# Designing a minibinder for ribosomal protein uL13

This site on the large ribosomal subunit protein uL13 of *Haloarcula marismortui* poses a problem of mixed chemistry. Lysines and arginines surround nonpolar side chains and exposed backbone, with acidic groups nearby. A binder has to cover this surface while compensating polar groups for the water they lose.

Target sequence: MSVAEFDADVIVDARDCIMGRVASQVAEQALDGETVAVVNAERAVITGREEQIVEKYEKRVDIGNDNGYFYPKRPDGIFKRTIRGMLPHKKQRGREAFESVRVYLGNPYDEDGEVLDGTSLDRLSNIKFVTLGEISETLGANKTW

Starting binder, 63 residues: GIEIEPYEDPDDAGYLAIRGYQSPDVSVEEKIRKVKEALKFVKENNNDEDQILVLELILIELQ

Structure prediction before any mutation:
């Protein structure tokens, strides 16, 4: 039995998947009227040099401290905001699409999510990457995953 | 190659540019150029921090 309260049309597994590529496809699914659950968000990856990536997130966290702007530190929040960045979220159709997506730490469903085509990190490559969980810890989030 | 198309609504431009960057027929150099162009466009029109962050992360991935 699933313990998740969100009834999703699609369950997407982000484990070892490039976050931006997953987010792009999830945004399109949501704009098409699907309800989407993303699971294992803490295991999603961002490719690139860790220090460059962290700098971008730290900038947004620091803006919040100084200006009342808020940027999430937890992996599910970060992933959800990345999806928002790929939606016309100031318009009704983008808001509705955004509200039809939920992002989870771990997998609260009693079935595995699907890995979207073209999103998995190539494990045979020497590509530098960092997990969303690692980014969140560096930003100061309490590890609950 | 595939180009980032001009948009009628500035609020749409950034997210459409972001979703187009994965085209398999476009060189990495051309993708970098298009993403930098999209970043300038977003900053000049809607200045959406979520879109700006995603474009910046894409540049890190491509470079």
């Amino acid at each position: 039995m699933s313990v998740a309260e969100f009834d999703a049309d699609v369950i997407v597994d982000a484990r070892d998947c490039i976050m931006g590529r997953v987010a792009s496809q999830v945004a399109e699914q949501a704009l098409d009227g699907e309800t989407v659950a993303v699971v294992n968000a803490e295991r999603a990856v961002i490719t690139g040099r860790e220090e460059q990536i962290v700098e971008k997130y730290e900038k947004r966290v620091d803006i919040g401290n100084d200006n009342g702007y808020f940027y999430p530190k937890r992996p599910d929040g970060i992933f959800k905001r990345t999806i928002r960045g790929m939606l016309p979220h100031k318009k009704q159709r983008g808001r509705e699409a955004f509200e039809s997506v939920r992002v989870y730490l771990g997998n609260p469903y009693d079935e595995d999510g699907e890995v979207l085509d073209g999103t998995s990190l190539d494990r045979l490559s020497n590509i530098k990457f960092v997990t969303l969980g690692e980014i969140s810890e560096t930003l100061g989030a309490n590890k609950t995953w | 190659g595939i180009e980032i198309e001009p948009y009628e609504d500035p609020d749409d431009a950034g997210y459409l540019a972001i979703r187009g960057y994965q085209s398999p027929d476009v060189s990495v150099e051309e993708k970098i150029r298009k993403v930098k162009e999209a970043l300038k466009f977003v900053k000049e029109n809607n200045n959406d921090e979520d879109q700006i962050l995603v474009l910046e992360l894409i540049l890190i991935e491509l470079q």

All structures and outcomes here are computed predictions, untested by experiment. Each mutant is made from, and compared with, the template, meaning the best design so far. Substitutions are always in the binder.

## The second helix and the strand

Binder D50 forms salt bridges with target R81 and R84, while binder E56 rests against target K56 and pairs with target R60. Suppose D50W/E56Q were present. Would the model predict a poorer binder?

Result: Yes, a far poorer one, with no reliable placement on the target. Lost charge pairing or added bulk could be responsible, but the two substitutions cannot be judged separately.

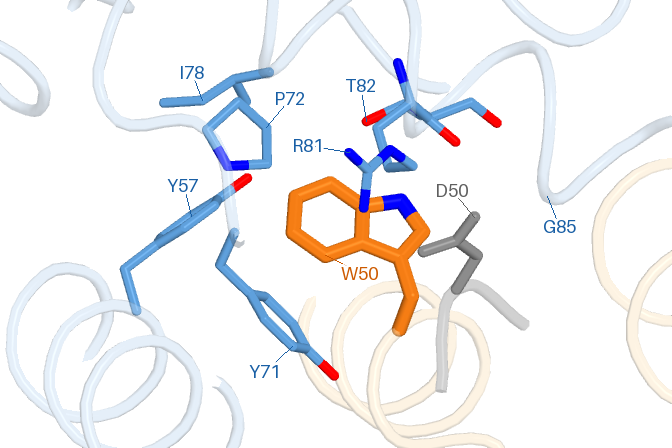
D50W, with the old side chain gray, the new one orange and target residues, including Y71, R81 and T82, blue. Here and below, any dashes link polar atoms that lie close in one sampled model; the text follows the consensus of the predictions, so the two can differ.

Binder A17, in the strand, has no lasting target contact, and binder Q22 lies against target R21. What does A17R/Q22D do to the predicted strength of the complex?

Result: It strengthens it, and this mutant becomes the template. Binder R17 forms a salt bridge with target E28, while binder D22 only grazes target G118. Binder Y7 also gains contacts with target L31, M86 and P88. The new charge pair is a plausible cause, though it is not tested alone.

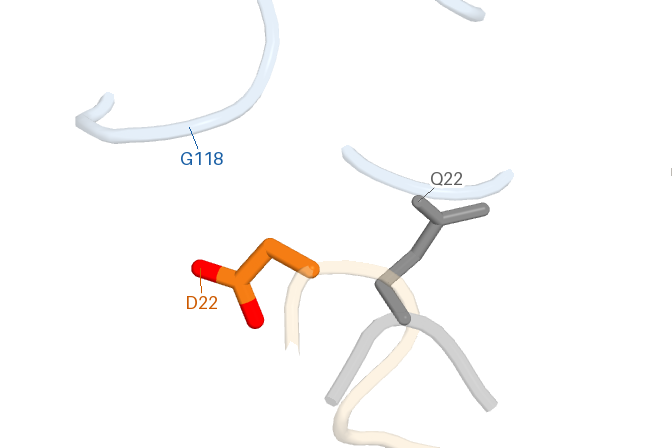
Q22D near target G118, with the old binder laid onto the new pose.

Binder D48 hydrogen-bonds to target H89, and binder D50 still pairs with target R81 and R84. Were the binder to carry D48Y/D50W, how would it fare relative to the template?

Result: Likely far worse, and the model finds no convincing bound arrangement. Both mutants containing D50W fare badly, which suggests, without isolating it, that tryptophan suits this position poorly.

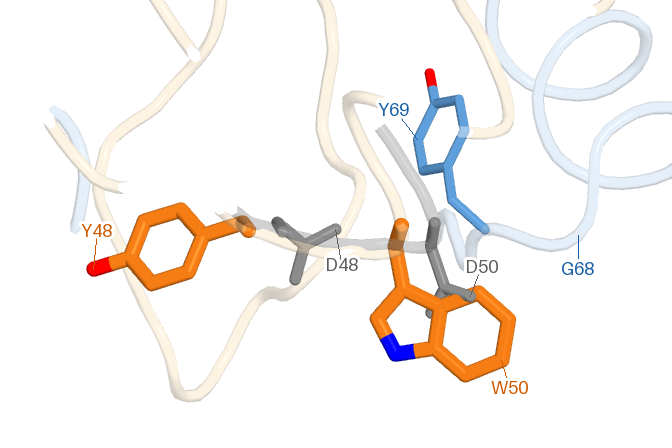
D48Y/D50W near target G68 and Y69, with the old binder laid onto the new pose.

Binder E56 touches target K56 and pairs with target R60. Suppose E56W were present. Would binding be expected to suffer?

Result: Yes, greatly. The tryptophan lies against target Q52, I53 and K56 but cannot form a salt bridge, and binder D12 loses its own bridge to target R93. Extra packing seems a poor exchange for an acid among these basic residues.

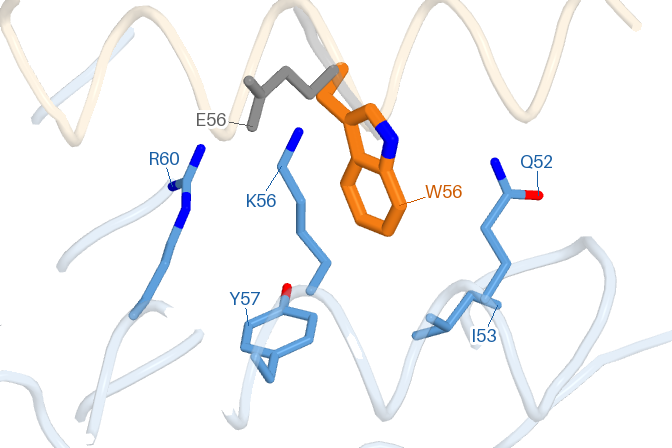
E56W with target Q52, I53, K56, Y57 and R60.

Binder D22 brushes target G118, while binder E49 pairs with target R60 and touches target Y69. What does D22K/E49P do to the modelled strength of the complex?

Result: Nothing notable, so the template stays. Binder K22 forms a salt bridge with target D117. Binder P49 still touches target Y69 and hydrogen-bonds through its backbone to target R60. The charge pair gained may offset the one lost.

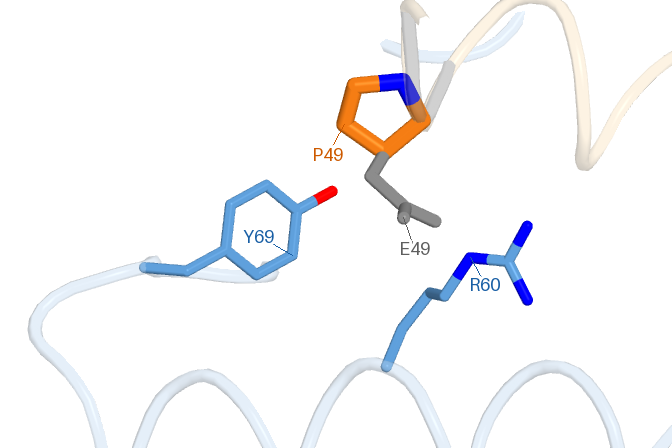
E49P with target R60 and Y69.

## Along the face of the second helix

Binder L53 sits against target Y57, R60 and Y71. Were the binder to carry L53F, how would it compare with the template?

Result: Likely better, and L53F is carried forward. The ring contacts target K56, Y57 and R60, and binder L57 and E61 now reach target I46. Binder E56 switches its salt bridge from target R60 to target K56. A broad, flat ring probably fits well against the tyrosine and the hydrocarbon portions of the basic side chains.

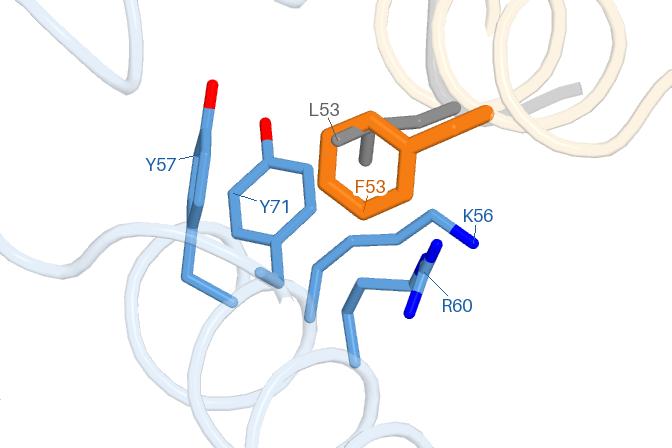
L53F with target K56, Y57, R60 and Y71.

Binder E61 now touches target I46 and hydrogen-bonds to both the backbone and side chain of target T47. Suppose E61Y were present. Would predicted binding be poorer?

Result: Yes, far poorer. No dependable pose emerges, so there are no new contacts to interpret. Tyrosine presumably cannot reproduce the hydrogen bonding of the carboxylate.

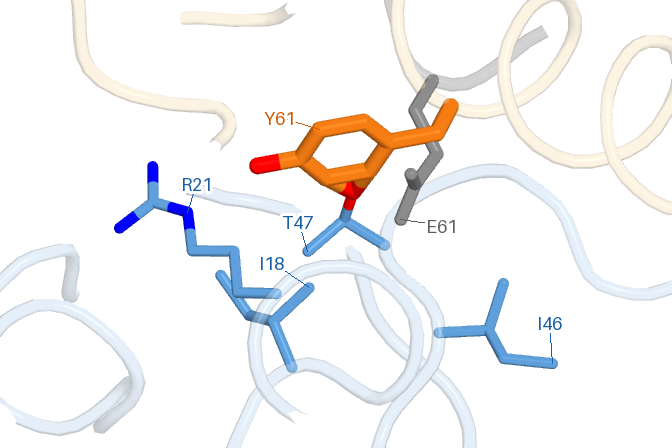
E61Y with target I18, R21, I46 and T47.

E61W replaces the same glutamate, beside target I46 and T47. What does it do to the computed strength of the complex?

Result: It weakens it greatly. The tryptophan meets target M19, G20 and I46, but the hydrogen bonds to target T47 disappear. As with tyrosine, aromatic surface appears unable to replace these polar contacts.

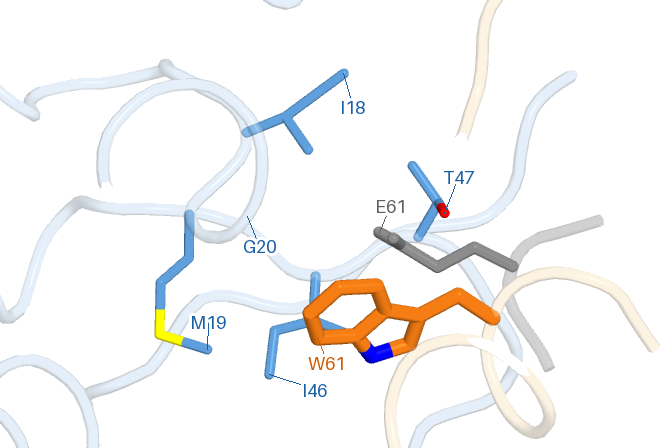
E61W with target I18, M19, G20, I46 and T47.

## The loops and the ends of the helix

Binder D12 touches target P88 and pairs with target R93, while binder D50 pairs with target R84. Were the binder to carry D12Y/D50I, how would it fare against the template?

Result: Likely far worse. Binder Y12 contacts target P88 and hydrogen-bonds to target R93, and binder I50 lies among target R81, R84, G85 and H89. Both positions lose their salt bridges, however, as do binder R17 and R19 with target E28. The lost charge pairing probably outweighs the new packing.

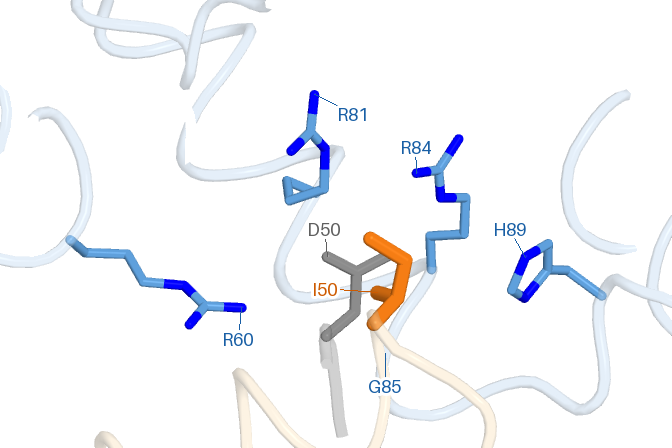
D50I with target R60, R81, R84, G85 and H89.

Binder G20 makes no consistent contact, and binder E49 now only skims target R60. Suppose G20Q/E49P were present. Would the model predict a poorer binder?

Result: Yes, a poorer one. Binder Q20 contacts target G20 and R21, while the proline stays marginal. The backbone of binder Q20 hydrogen-bonds to target S24, but binder I18 loses its bond there, and binder R19 loses its salt bridge. Replacing the flexible glycine may disturb the neighbouring strand.

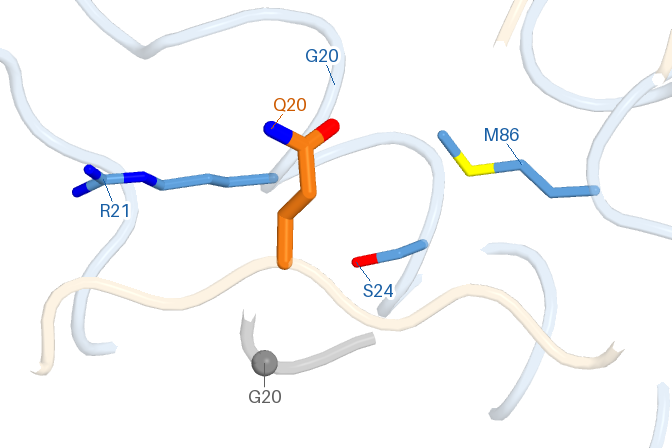
G20Q with target G20, R21, S24 and M86.

Binder Y21 hydrogen-bonds to the backbone of target G20 and R21, and binder E61 to target T47. What does Y21F/E61F do to the predicted strength of the complex?

Result: It weakens it. Binder F21 touches target G20 and M86, and binder F61 touches target M19 and I46. Neither keeps the hydrogen bonds, a likely cause, although each substitution's share is unknown.

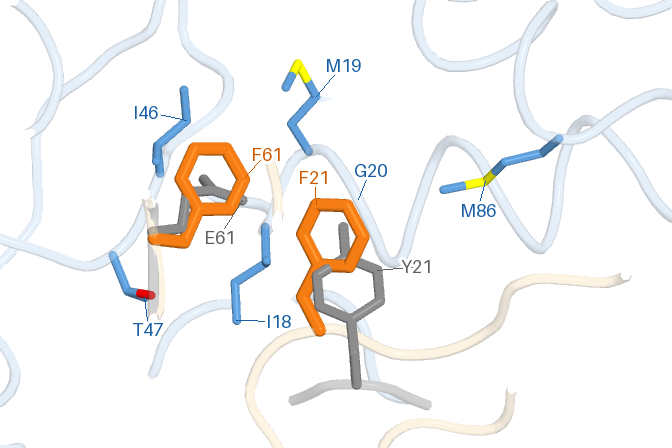
Y21F/E61F near target M19, G20, I46, T47 and M86, with the old binder laid onto the new pose.

## The loop facing target K91

Binder A13 makes only glancing contact with target K91. Were the binder to carry A13Y, how would it compare with the template?

Result: Likely worse. The tyrosine also hardly reaches target K91. Binder R17 comes close to the similarly charged target R93, but the contacts offer no clear explanation.

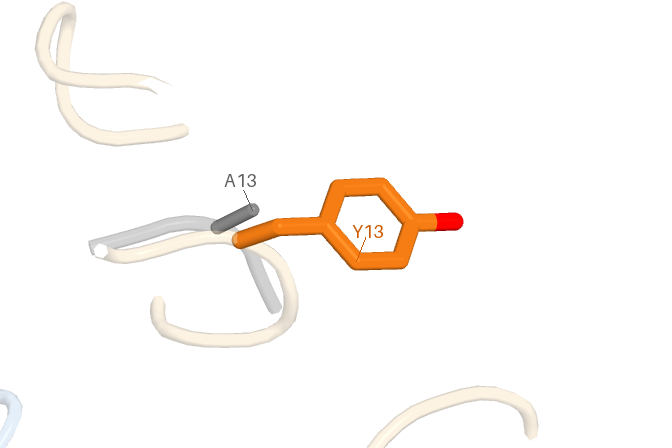
A13Y, with no target residue close enough to be drawn.

Binder G14 has no regular partner on the target, and binder E49 grazes target R60. Suppose G14D/E49P were present. Would binding be expected to suffer?

Result: No, it is predicted to improve, and this mutant becomes the template. Binder D14 forms a salt bridge with target K91, while binder P49 only grazes target R60. Since E49P also appears in mutants that bring no gain, the aspartate is the likelier contributor.

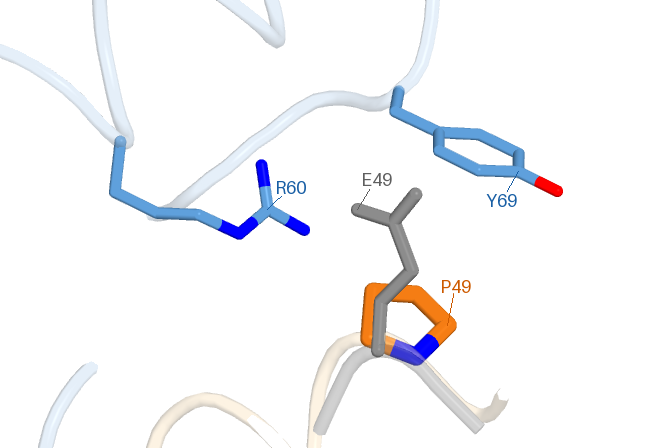
E49P with target R60 and Y69.

Binder D14 pairs with target K91, while binder K34, in the first helix, has no persistent target contact. What does D14G/K34T do to the modelled strength of the complex?

Result: It weakens it, so the template stays. Neither new residue engages the target steadily, and salt bridges from binder R19 to target E28 and from binder D50 to target R81 also vanish. This supports a role for binder D14, though K34T may contribute.

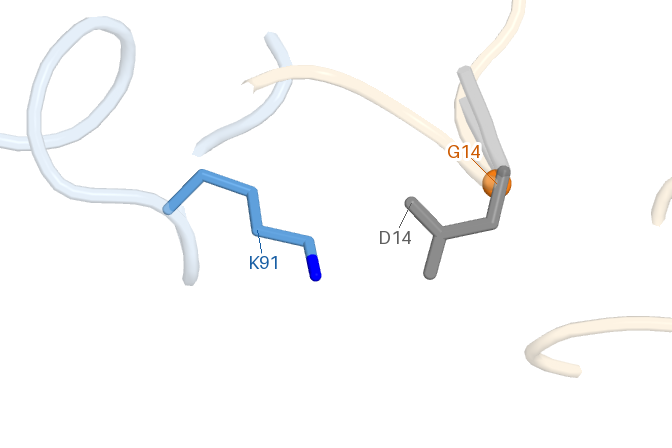
D14G with target K91.

## The whole interface

The best design carries G14D/A17R/Q22D/E49P/L53F. It is predicted to bind far better than the starting design, and its interface is modelled with confidence.

Final sequence: GIEIEPYEDPDDADYLRIRGYDSPDVSVEEKIRKVKEALKFVKENNNDPDQIFVLELILIELQ

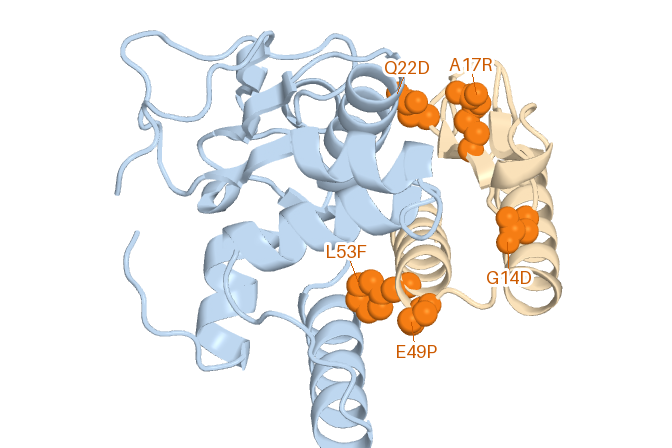
The final complex, with the target pale blue, the binder pale orange and side chains that differ from the start as orange spheres.

The predictions favor acids facing the target's basic residues: binder D12 at target R93, binder D14 at target K91, binder D50 at target R81 and R84, and binder E56 at target K56. Opposite the acidic target E28, they favor arginines at binder positions 17 and 19.

They also favor phenylalanine at binder position 53, on a nonpolar helix face shared with binder V54, L57 and I60. Hydrogen-bonding side chains appear worth keeping at binder E61 and, less certainly, Y21 and D48.

The predictions argue against trading interface acids for aromatic or nonpolar side chains, against tyrosine at binder position 13, and possibly against enlarging binder G20. Here, an added ring is favored where it replaces a residue that is already nonpolar and well packed against the target.